Side-chain requirements of a minibinder directed at a Methanobrevibacter DUF4065 protein

The target was a DUF4065 domain-containing protein from Methanobrevibacter. Its binding site was a largely helical surface on which leucine, glycine and aromatic residues lay alongside lysines and glutamates.

Target sequence: MSFKLSAKDFVLLLLNSDNQKPIKGNLFIQKEMFLIVEEVWPELKEELQFKAYDYGPYSHVLVNILKELCKDFLVNFEDSEGNIYSITKQGQMYLEDIEFPEGIEKKVNNLKVGSNKLGYKGLLRYVYFSYPEFTINSKIKDEVLGE

Starting sequence of the 70-residue minibinder: MKYSKEELRKILRLIFASLFVLIFPGGASSGDGDDDDWRKEYIESKRERNKKVYGDDEIVDEVVDEFLSQ

This is the structural model for those sequences.
């Protein structure tokens, strides 16, 4: 594999997917990126350093990446009704220069559409049952997994 | 584990139903005939992980085989 792809590249791809539908919620985008790491592009694991936190897998590196993308005008952030992330035109232009391996763009698009279809509760249940090693510090584990 | 066999079936069915949504969201039948082998291989790849996670090989095999047969 000779593709040199970063977490920044995948954040932009995710936000550009599904007709650029904005992503609402820091925890939602965290879980989507977690699944990209575990299901789509495992090479991001070293960069993003997801750890078990009080609401499941979480990456502080991703928080910083999102801030940098906003600072560089590649991502738009709005917090009026939650933390809403969307790609800008500059972000789309940046993404045009990036080559993804065959099938990766489709997988990320499907993950975004499917995540919205499951909703946050459904997505969280999938993550918790599929990756229990990331639930050891969760404050809501019993509620998510059922009693 | 601390799950009964019935609880484990429900959990595994939830996992694979959710996985199916994540890789073939609504309207995904446009994935066409070649996707059938890719779909089966992807579902198959989750067999060993779920055996490691849940420890009940027989129930895991049951549910995986259920989803492989559609």
């Amino acid at each position: 594999m000779s593709f040199k792809l970063s977490a920044k590249d995948f954040v932009l791809l995710l936000l550009n997917s599904d007709n650029q539908k904005p992503i609402k919620g820091n925890l939602f985008i965290q879980k989507e990126m977690f699944l990209i790491v575990e299901e789509v592009w495992p090479e991001l694991k070293e960069e993003l350093q997801f750890k078990a936190y009080d609401y499941g897998p979480y990456s502080h590196v991703l928080v910083n990446i999102l801030k940098e993308l906003c600072k560089d005008f590649l991502v738009n952030f709005e917090d009026s009704e939650g933390n809403i992330y969307s790609i800008t035109k500059q972000g789309q232009m940046y993404l045009e220069d990036i080559e993804f391996p065959e099938g990766i763009e489709k997988k990320v698009n499907n993950l975004k559409v499917g995540s919205n279809k499951l909703g946050y509760k459904g997505l969280l249940r999938y993550v918790y049952f599929s990756y229990p090693e990331f639930t050891i510090n969760s404050k809501i584990k019993d509620e998510v997994l059922g009693e | 584990m601390k799950y009964s066999k019935e609880e484990l079936r429900k959990i595994l069915r939830l996992i694979f139903a959710s996985l199916f949504v994540l890789i073939f969201p609504g309207g995904a039948s446009s994935g066409d005939g070649d996707d059938d082998d890719w779909r089966k291989e992807y579902i198959e790849s989750k067999r060993e992980r779920n055996k490691k996670v849940y420890g009940d090989d027989e129930i895991v095999d049951e549910v995986v085989d259920e989803f492989l047969s559609q």

In the starting design, binder helix 1 lay along target G114, L118, R125, Y126 and F129. Helix 2 reached target E39, K106 and K107 and the stretch from F129 to E133. All structures and binding effects were computed, not measured, and may be mistaken. Each variant was made from, and compared with, the best design so far, termed the template. Residues below belong to the binder unless assigned to the target.

In the I23→L, Y54→D variant, predicted recognition of the target was far poorer. I23 had made a backbone hydrogen bond to target N110, and Y54 had hydrogen-bonded to the backbone of target F129. The variant could not be placed reliably on the target. A short, charged aspartate probably could not replace the tyrosine, although the two substitutions were not separated.

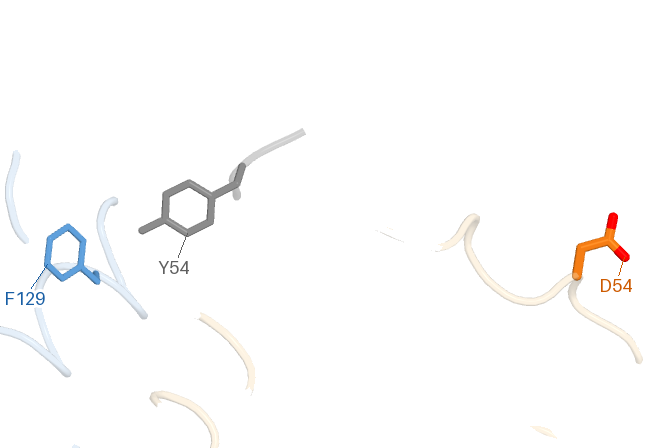
Y54→D near target F129, with the variant overlaid on the template's pose, the old side chain in gray, the new in orange and target residues in blue. The close-ups each come from a single predicted structure, whose polar contacts are dashed; the description keeps to bonds found in a majority of the models.

With L14→A and P25→D in place, predicted binding fell sharply. L14 had rested against target R125, and the loop residue P25 against target N110 and V113. No dependable bound arrangement emerged, perhaps because alanine removed nonpolar surface while aspartate freed a loop that proline had restrained.

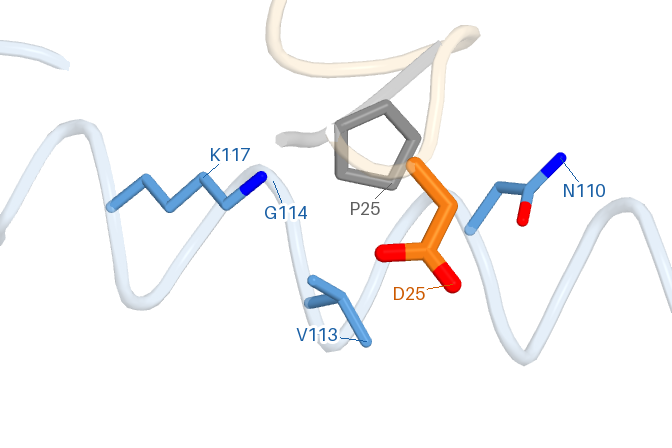
P25→D beside target N110, V113, G114 and K117.

Judged against the template, the I23→V, V53→Y variant's modelled hold was neither firmer nor looser. V23 kept the backbone bond to target N110. Y53 retained valine's contact with target P132 and added packing and a hydrogen bond with target E133. Elsewhere, L22 reached target S115 and K46 bonded to target Y131. These additions brought no evident advantage, and the template was retained.

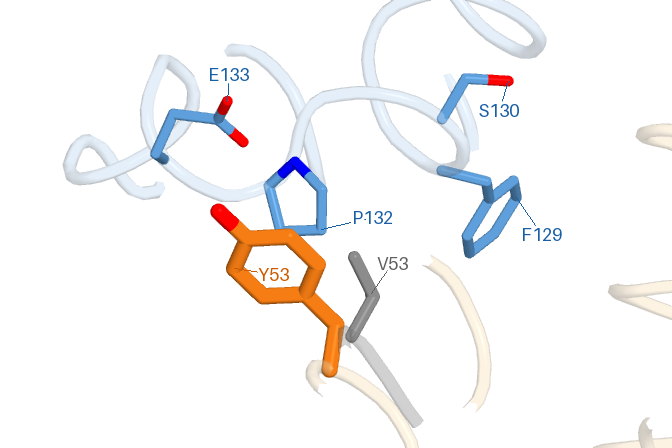
V53→Y beside target F129, S130, P132 and E133.

The substitutions D35→E and D56→N left predicted binding essentially preserved. The salt bridge from D35 to target K106 disappeared, while neither residue at loop position 56 engaged the target steadily. L22 gained contacts with target L111 and S115, so the bridge was apparently either dispensable or compensated. Neither substitution was kept.

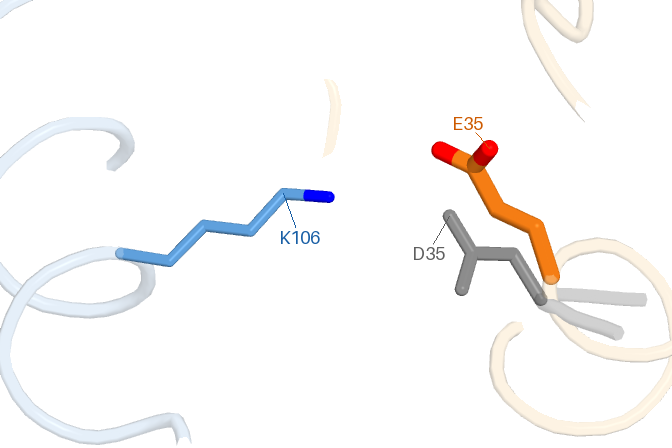
D35→E beside target K106.

Applying I15→V and V53→W yielded a binder predicted to be looser. Position 15 still touched target F129, and W53 extended from target P132 to E133. The contacts did not explain the decline, though the smaller valine may have filled its space less well.

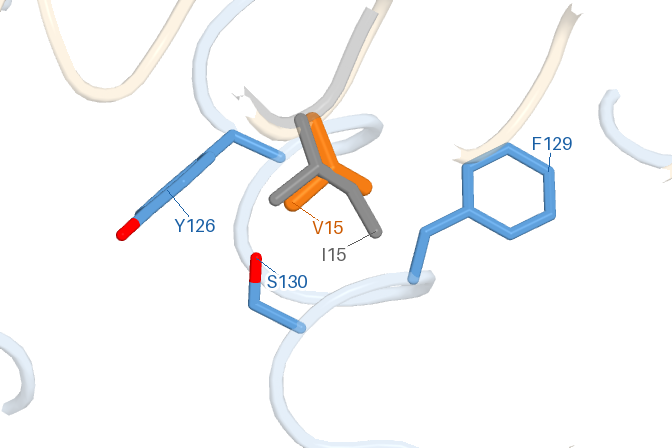
I15→V beside target Y126, F129 and S130.

In the L14→F, K46→H variant, computed recognition was better. Leucine had touched only target R125, whereas phenylalanine also met target Y126 and F129. H46 replaced a salt bridge to target E39 with simple packing. An aromatic ring settling among the target's own rings was a plausible source of the gain, but was not tested alone. Both substitutions entered the template.

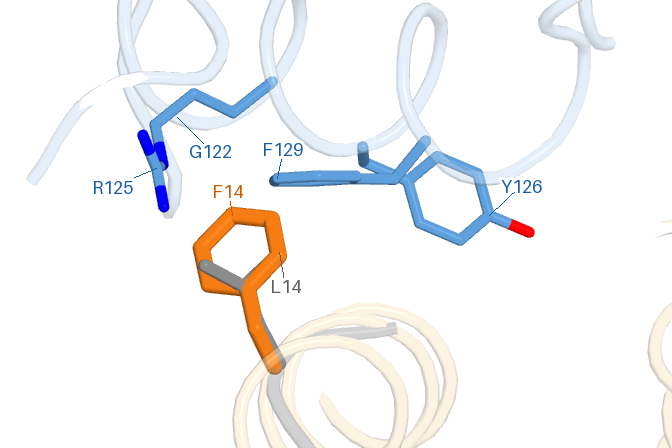
L14→F beside target G122, R125, Y126 and F129.

With K10→N and L22→A in place, expected binding fell steeply. Position 10 had no lasting contact in either form. L22 had spanned target G114, L118 and Y126, but alanine reached only the glycine. V21 also lost target G114 and L118, and P25 lost target N110, suggesting that the leucine helped seat this whole end of helix 1.

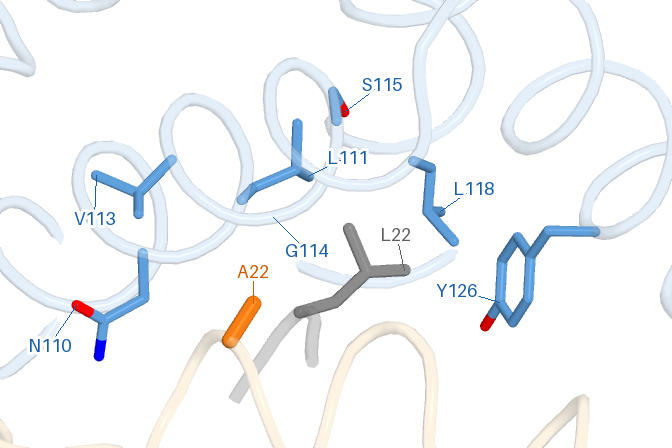
L22→A among target N110, L111, V113, G114, S115, L118 and Y126.

Relative to the template, the R39→H, R49→E variant's predicted hold was far looser. R39 had only grazed target N110. R49, by contrast, had bonded to the backbone of target S130, lain against target Y131 and formed a salt bridge with target E133. The variant had no convincing placement, consistent with repulsion between the new glutamate and that acidic partner.

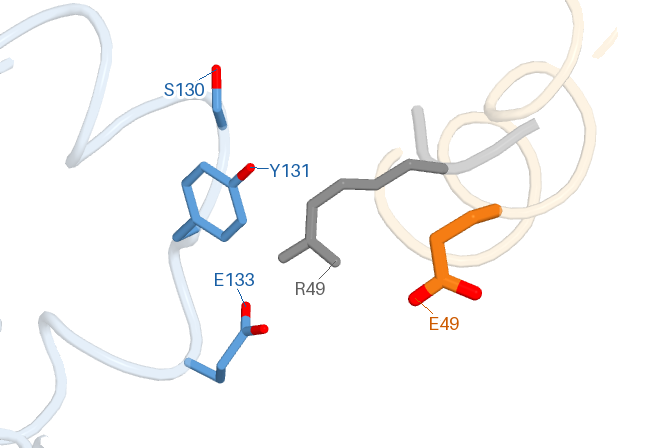
R49→E near target S130, Y131 and E133, with the variant overlaid on the template's pose.

The substitutions S18→T and R49→E greatly diminished predicted binding. S18 had sat against target L118 and Y126, and the complex again could not be modelled with confidence. The shared charge reversal implicated position 49 in both losses, although a branched threonine might also have crowded position 18.

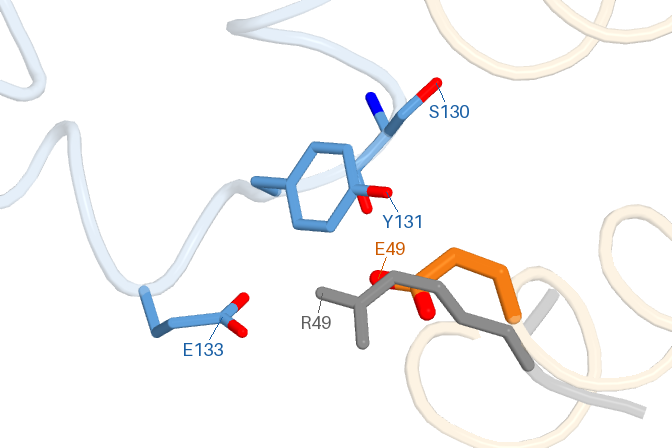
R49→E in the variant also carrying S18→T, overlaid on the template's pose near target S130, Y131 and E133.

Introducing I23→S and R49→I produced a looser predicted binder. S23 made a backbone hydrogen bond to target N110, which I23 only brushed in this template. I49 kept just a marginal contact with target S130 and lost target Y131 and E133. The decline was milder than with glutamate, as might be expected if isoleucine removed an attraction without adding repulsion.

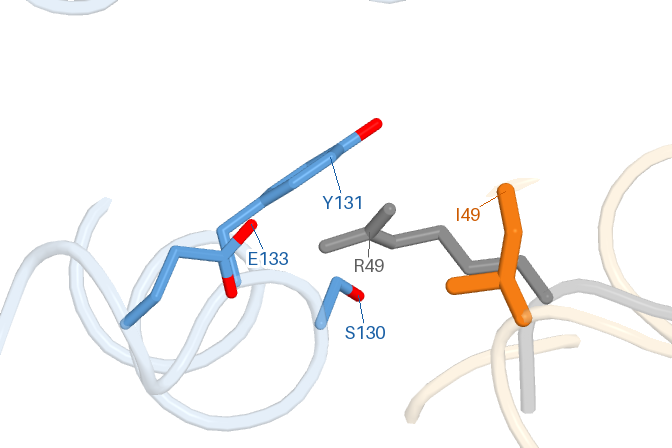
R49→I beside target S130, Y131 and E133.

In the I15→S, V21→W variant, modelled recognition was much poorer. I15 had contacted target Y126 and F129, and V21 target G114, K117 and L118. The variant's position on the target was uncertain. Serine may have deprived the aromatic patch of a nonpolar partner, and tryptophan may have been too large where the helices approached closely.

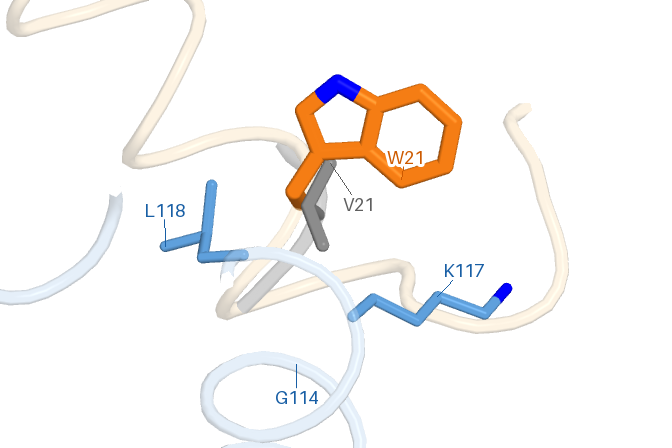
V21→W beside target G114, K117 and L118.

With K10→E and I11→L in place, predicted binding fell. Position 10 remained without a stable partner, and leucine touched target F129 as isoleucine had. H46 lost its contact with target E39, but the contacts at the substituted positions offered no clear explanation.

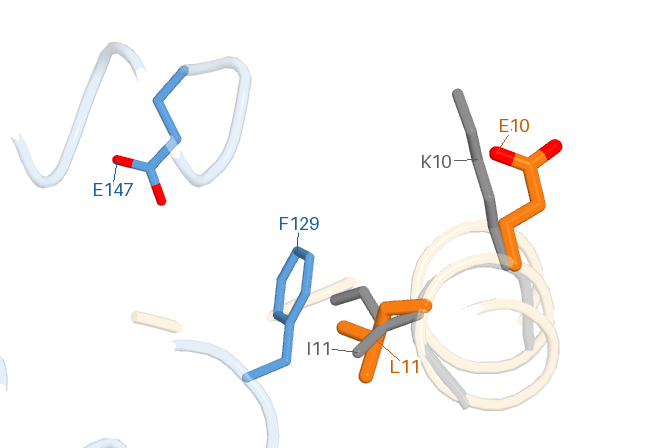
I11→L and K10→E with target F129 and E147.

Compared with the template, the I11→K, G26→D variant's computed hold was looser. K11 still met target F129, and loop position 26 still only skimmed target K117, with which V21 lost contact. Lysine's aliphatic stem can lie on a ring, but its charged tip may have suited this setting less well than isoleucine.

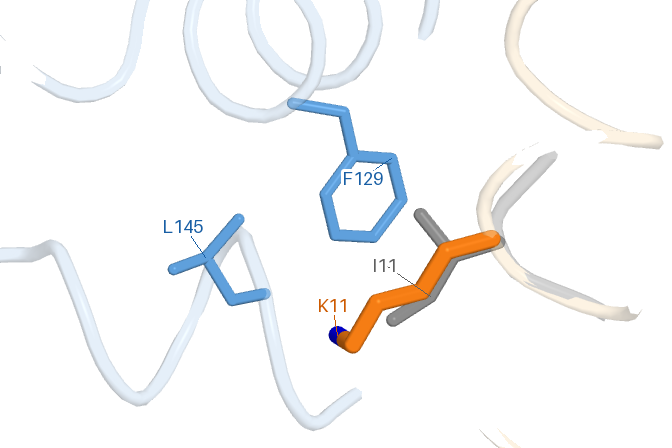
I11→K beside target F129 and L145.

The substitutions S18→A and Y42→L enhanced predicted binding. A18 kept serine's contacts with target L118 and Y126, while L42 stayed against target E39 without tyrosine's hydrogen bond. Alanine favors helices and avoids burying a hydroxyl against nonpolar surface, which could account for the gain, although leucine may also have contributed. Both were carried forward.

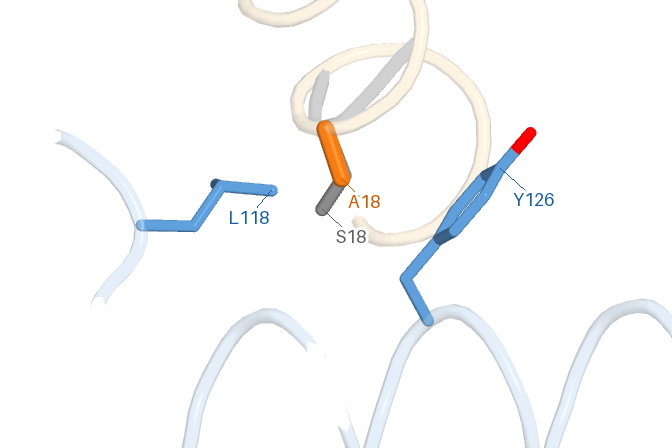
S18→A beside target L118 and Y126.

Applied to this template, V21→T and W38→L gave a binder expected to be looser. Threonine retained valine's contacts with target G114, K117 and L118, but brought a polar group among them. W38 had lain against target K107, whereas leucine found no steady partner. H46 also lost hydrogen bonds to target E39 and Y126. New L22 contacts with target L111 and S115, and separation of R39 from the like-charged target K106, apparently did not compensate.

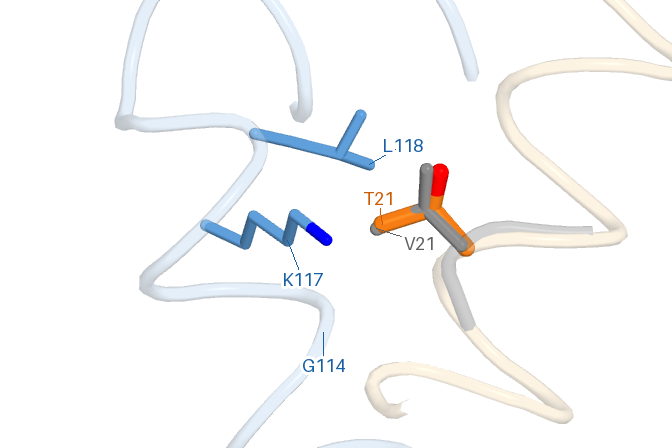
V21→T beside target G114, K117 and L118.

When I23→V and V53→Y were made in the current template, predicted recognition was better. V23 turned a glancing contact with target N110 into a backbone hydrogen bond, and Y53 covered target E133 as well as P132. W38 gained target V40 and a bond to the backbone of target E39, while D35 packed against target K106 and R39 no longer lay near that lysine. V21 lost target K117, and H46 its bond to target E39. The pair entered the template. Having been neutral earlier, it seemed to depend on the substitutions acquired since.

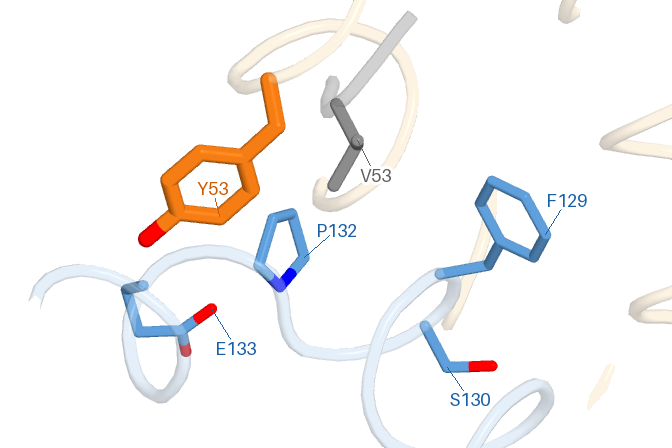
V53→Y with target F129, S130, P132 and E133.

With L19→A and D35→E in place, modelled binding fell markedly. A19 still touched target Y126, but E35 lost both packing and the salt bridge at target K106. D32 lost its bridge to the same lysine, and W38 parted from target V40. Since D35→E had been tolerated before, reduced bulk at position 19 was a reasonable suspect, though the aspartate may have mattered more in this template.

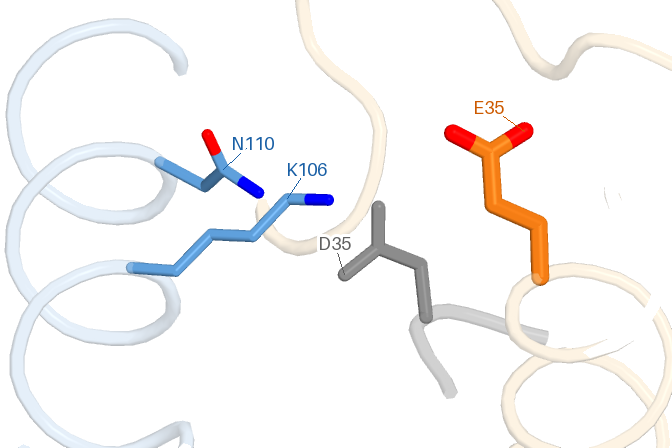
D35→E beside target K106 and N110.

Against the template, the I11→A, Y53→H variant's predicted hold was much looser. A11 still contacted target F129, and H53 kept target P132 and E133, even adding a hydrogen bond to the latter. The contacts alone did not account for so large a loss, but both smaller side chains probably buried less surface.

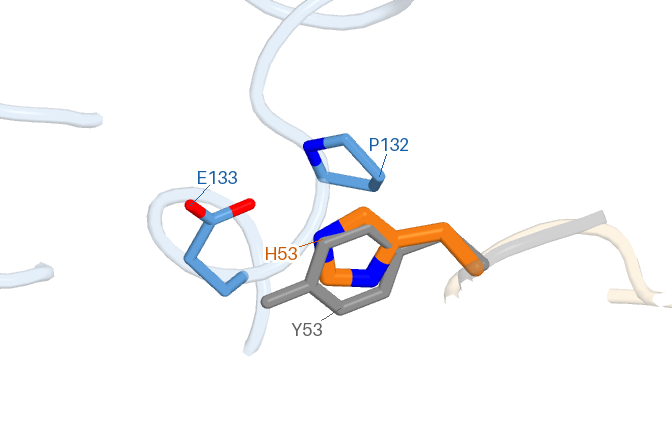
Y53→H beside target P132 and E133.

The substitutions V21→A and L42→Y strongly diminished computed binding. V21 had packed against target G114 and L118, whereas alanine scarcely reached target N110 and G114. Y42 recovered its hydrogen bond to target E39, and L22 and Y53 gained bonds to target L111 and E133, respectively. However, I15 lost target Y126, D35 its packing on target K106, and W38 its bond to target E39. Added hydrogen bonds again seemed a poor exchange for packing.

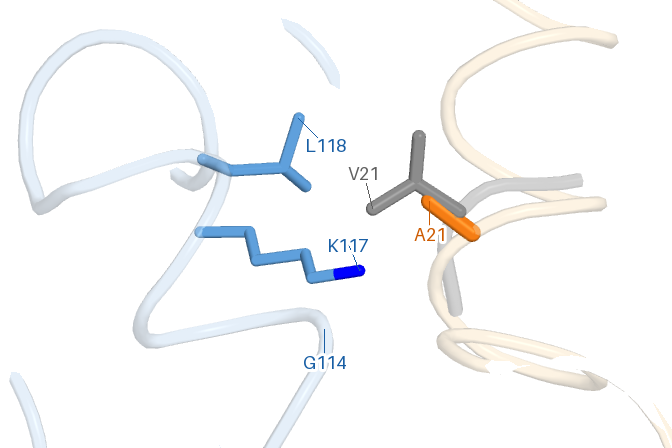
V21→A beside target G114, K117 and L118.

The best design overall therefore carried L14→F, S18→A, I23→V, Y42→L, K46→H and V53→Y. It was predicted to bind far better than the starting design, through a confidently modelled interface.

Final sequence: MKYSKEELRKILRFIFAALFVLVFPGGASSGDGDDDDWRKELIESHRERNKKYYGDDEIVDEVVDEFLSQ

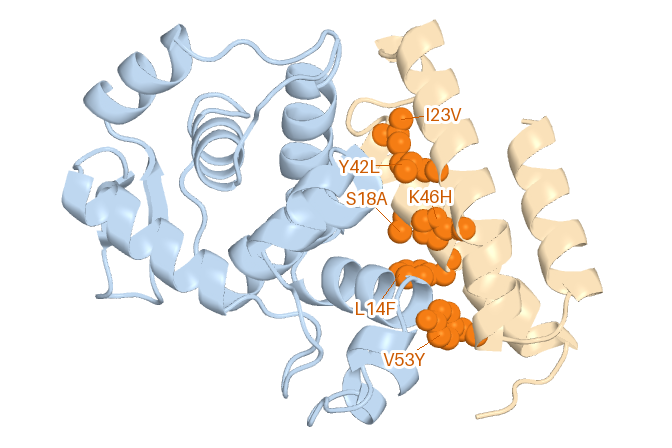
The final complex, with the target in pale blue, the binder in pale orange and side chains differing from the start as orange spheres.

Because substitutions came in pairs, preferences at single positions remained inferences. On helix 1, the predictions favored a closely fitted nonpolar face. I11, an aromatic F14 and I15 gathered around target F129, while a small A18 and full-sized L19 and L22 met target Y126. V21 joined L22 over target G114 and L118, followed by V23 and P25 at target N110. Variants with a smaller, much larger or polar residue at position 21 all fared worse.

On helix 2, the predictions favored arginine at position 49 opposite target E133, tyrosines at 53 and 54 by target P132 and F129, and tryptophan at 38 against target V40 and K107. L42 lay by target E39 and H46 by target S130, while D35 and the loop residue D32 paired with target K106. The predictions argued against an acidic residue at 49, against trimming the large hydrophobic side chains of helix 1 or making them polar, and against giving up packing for an extra hydrogen bond.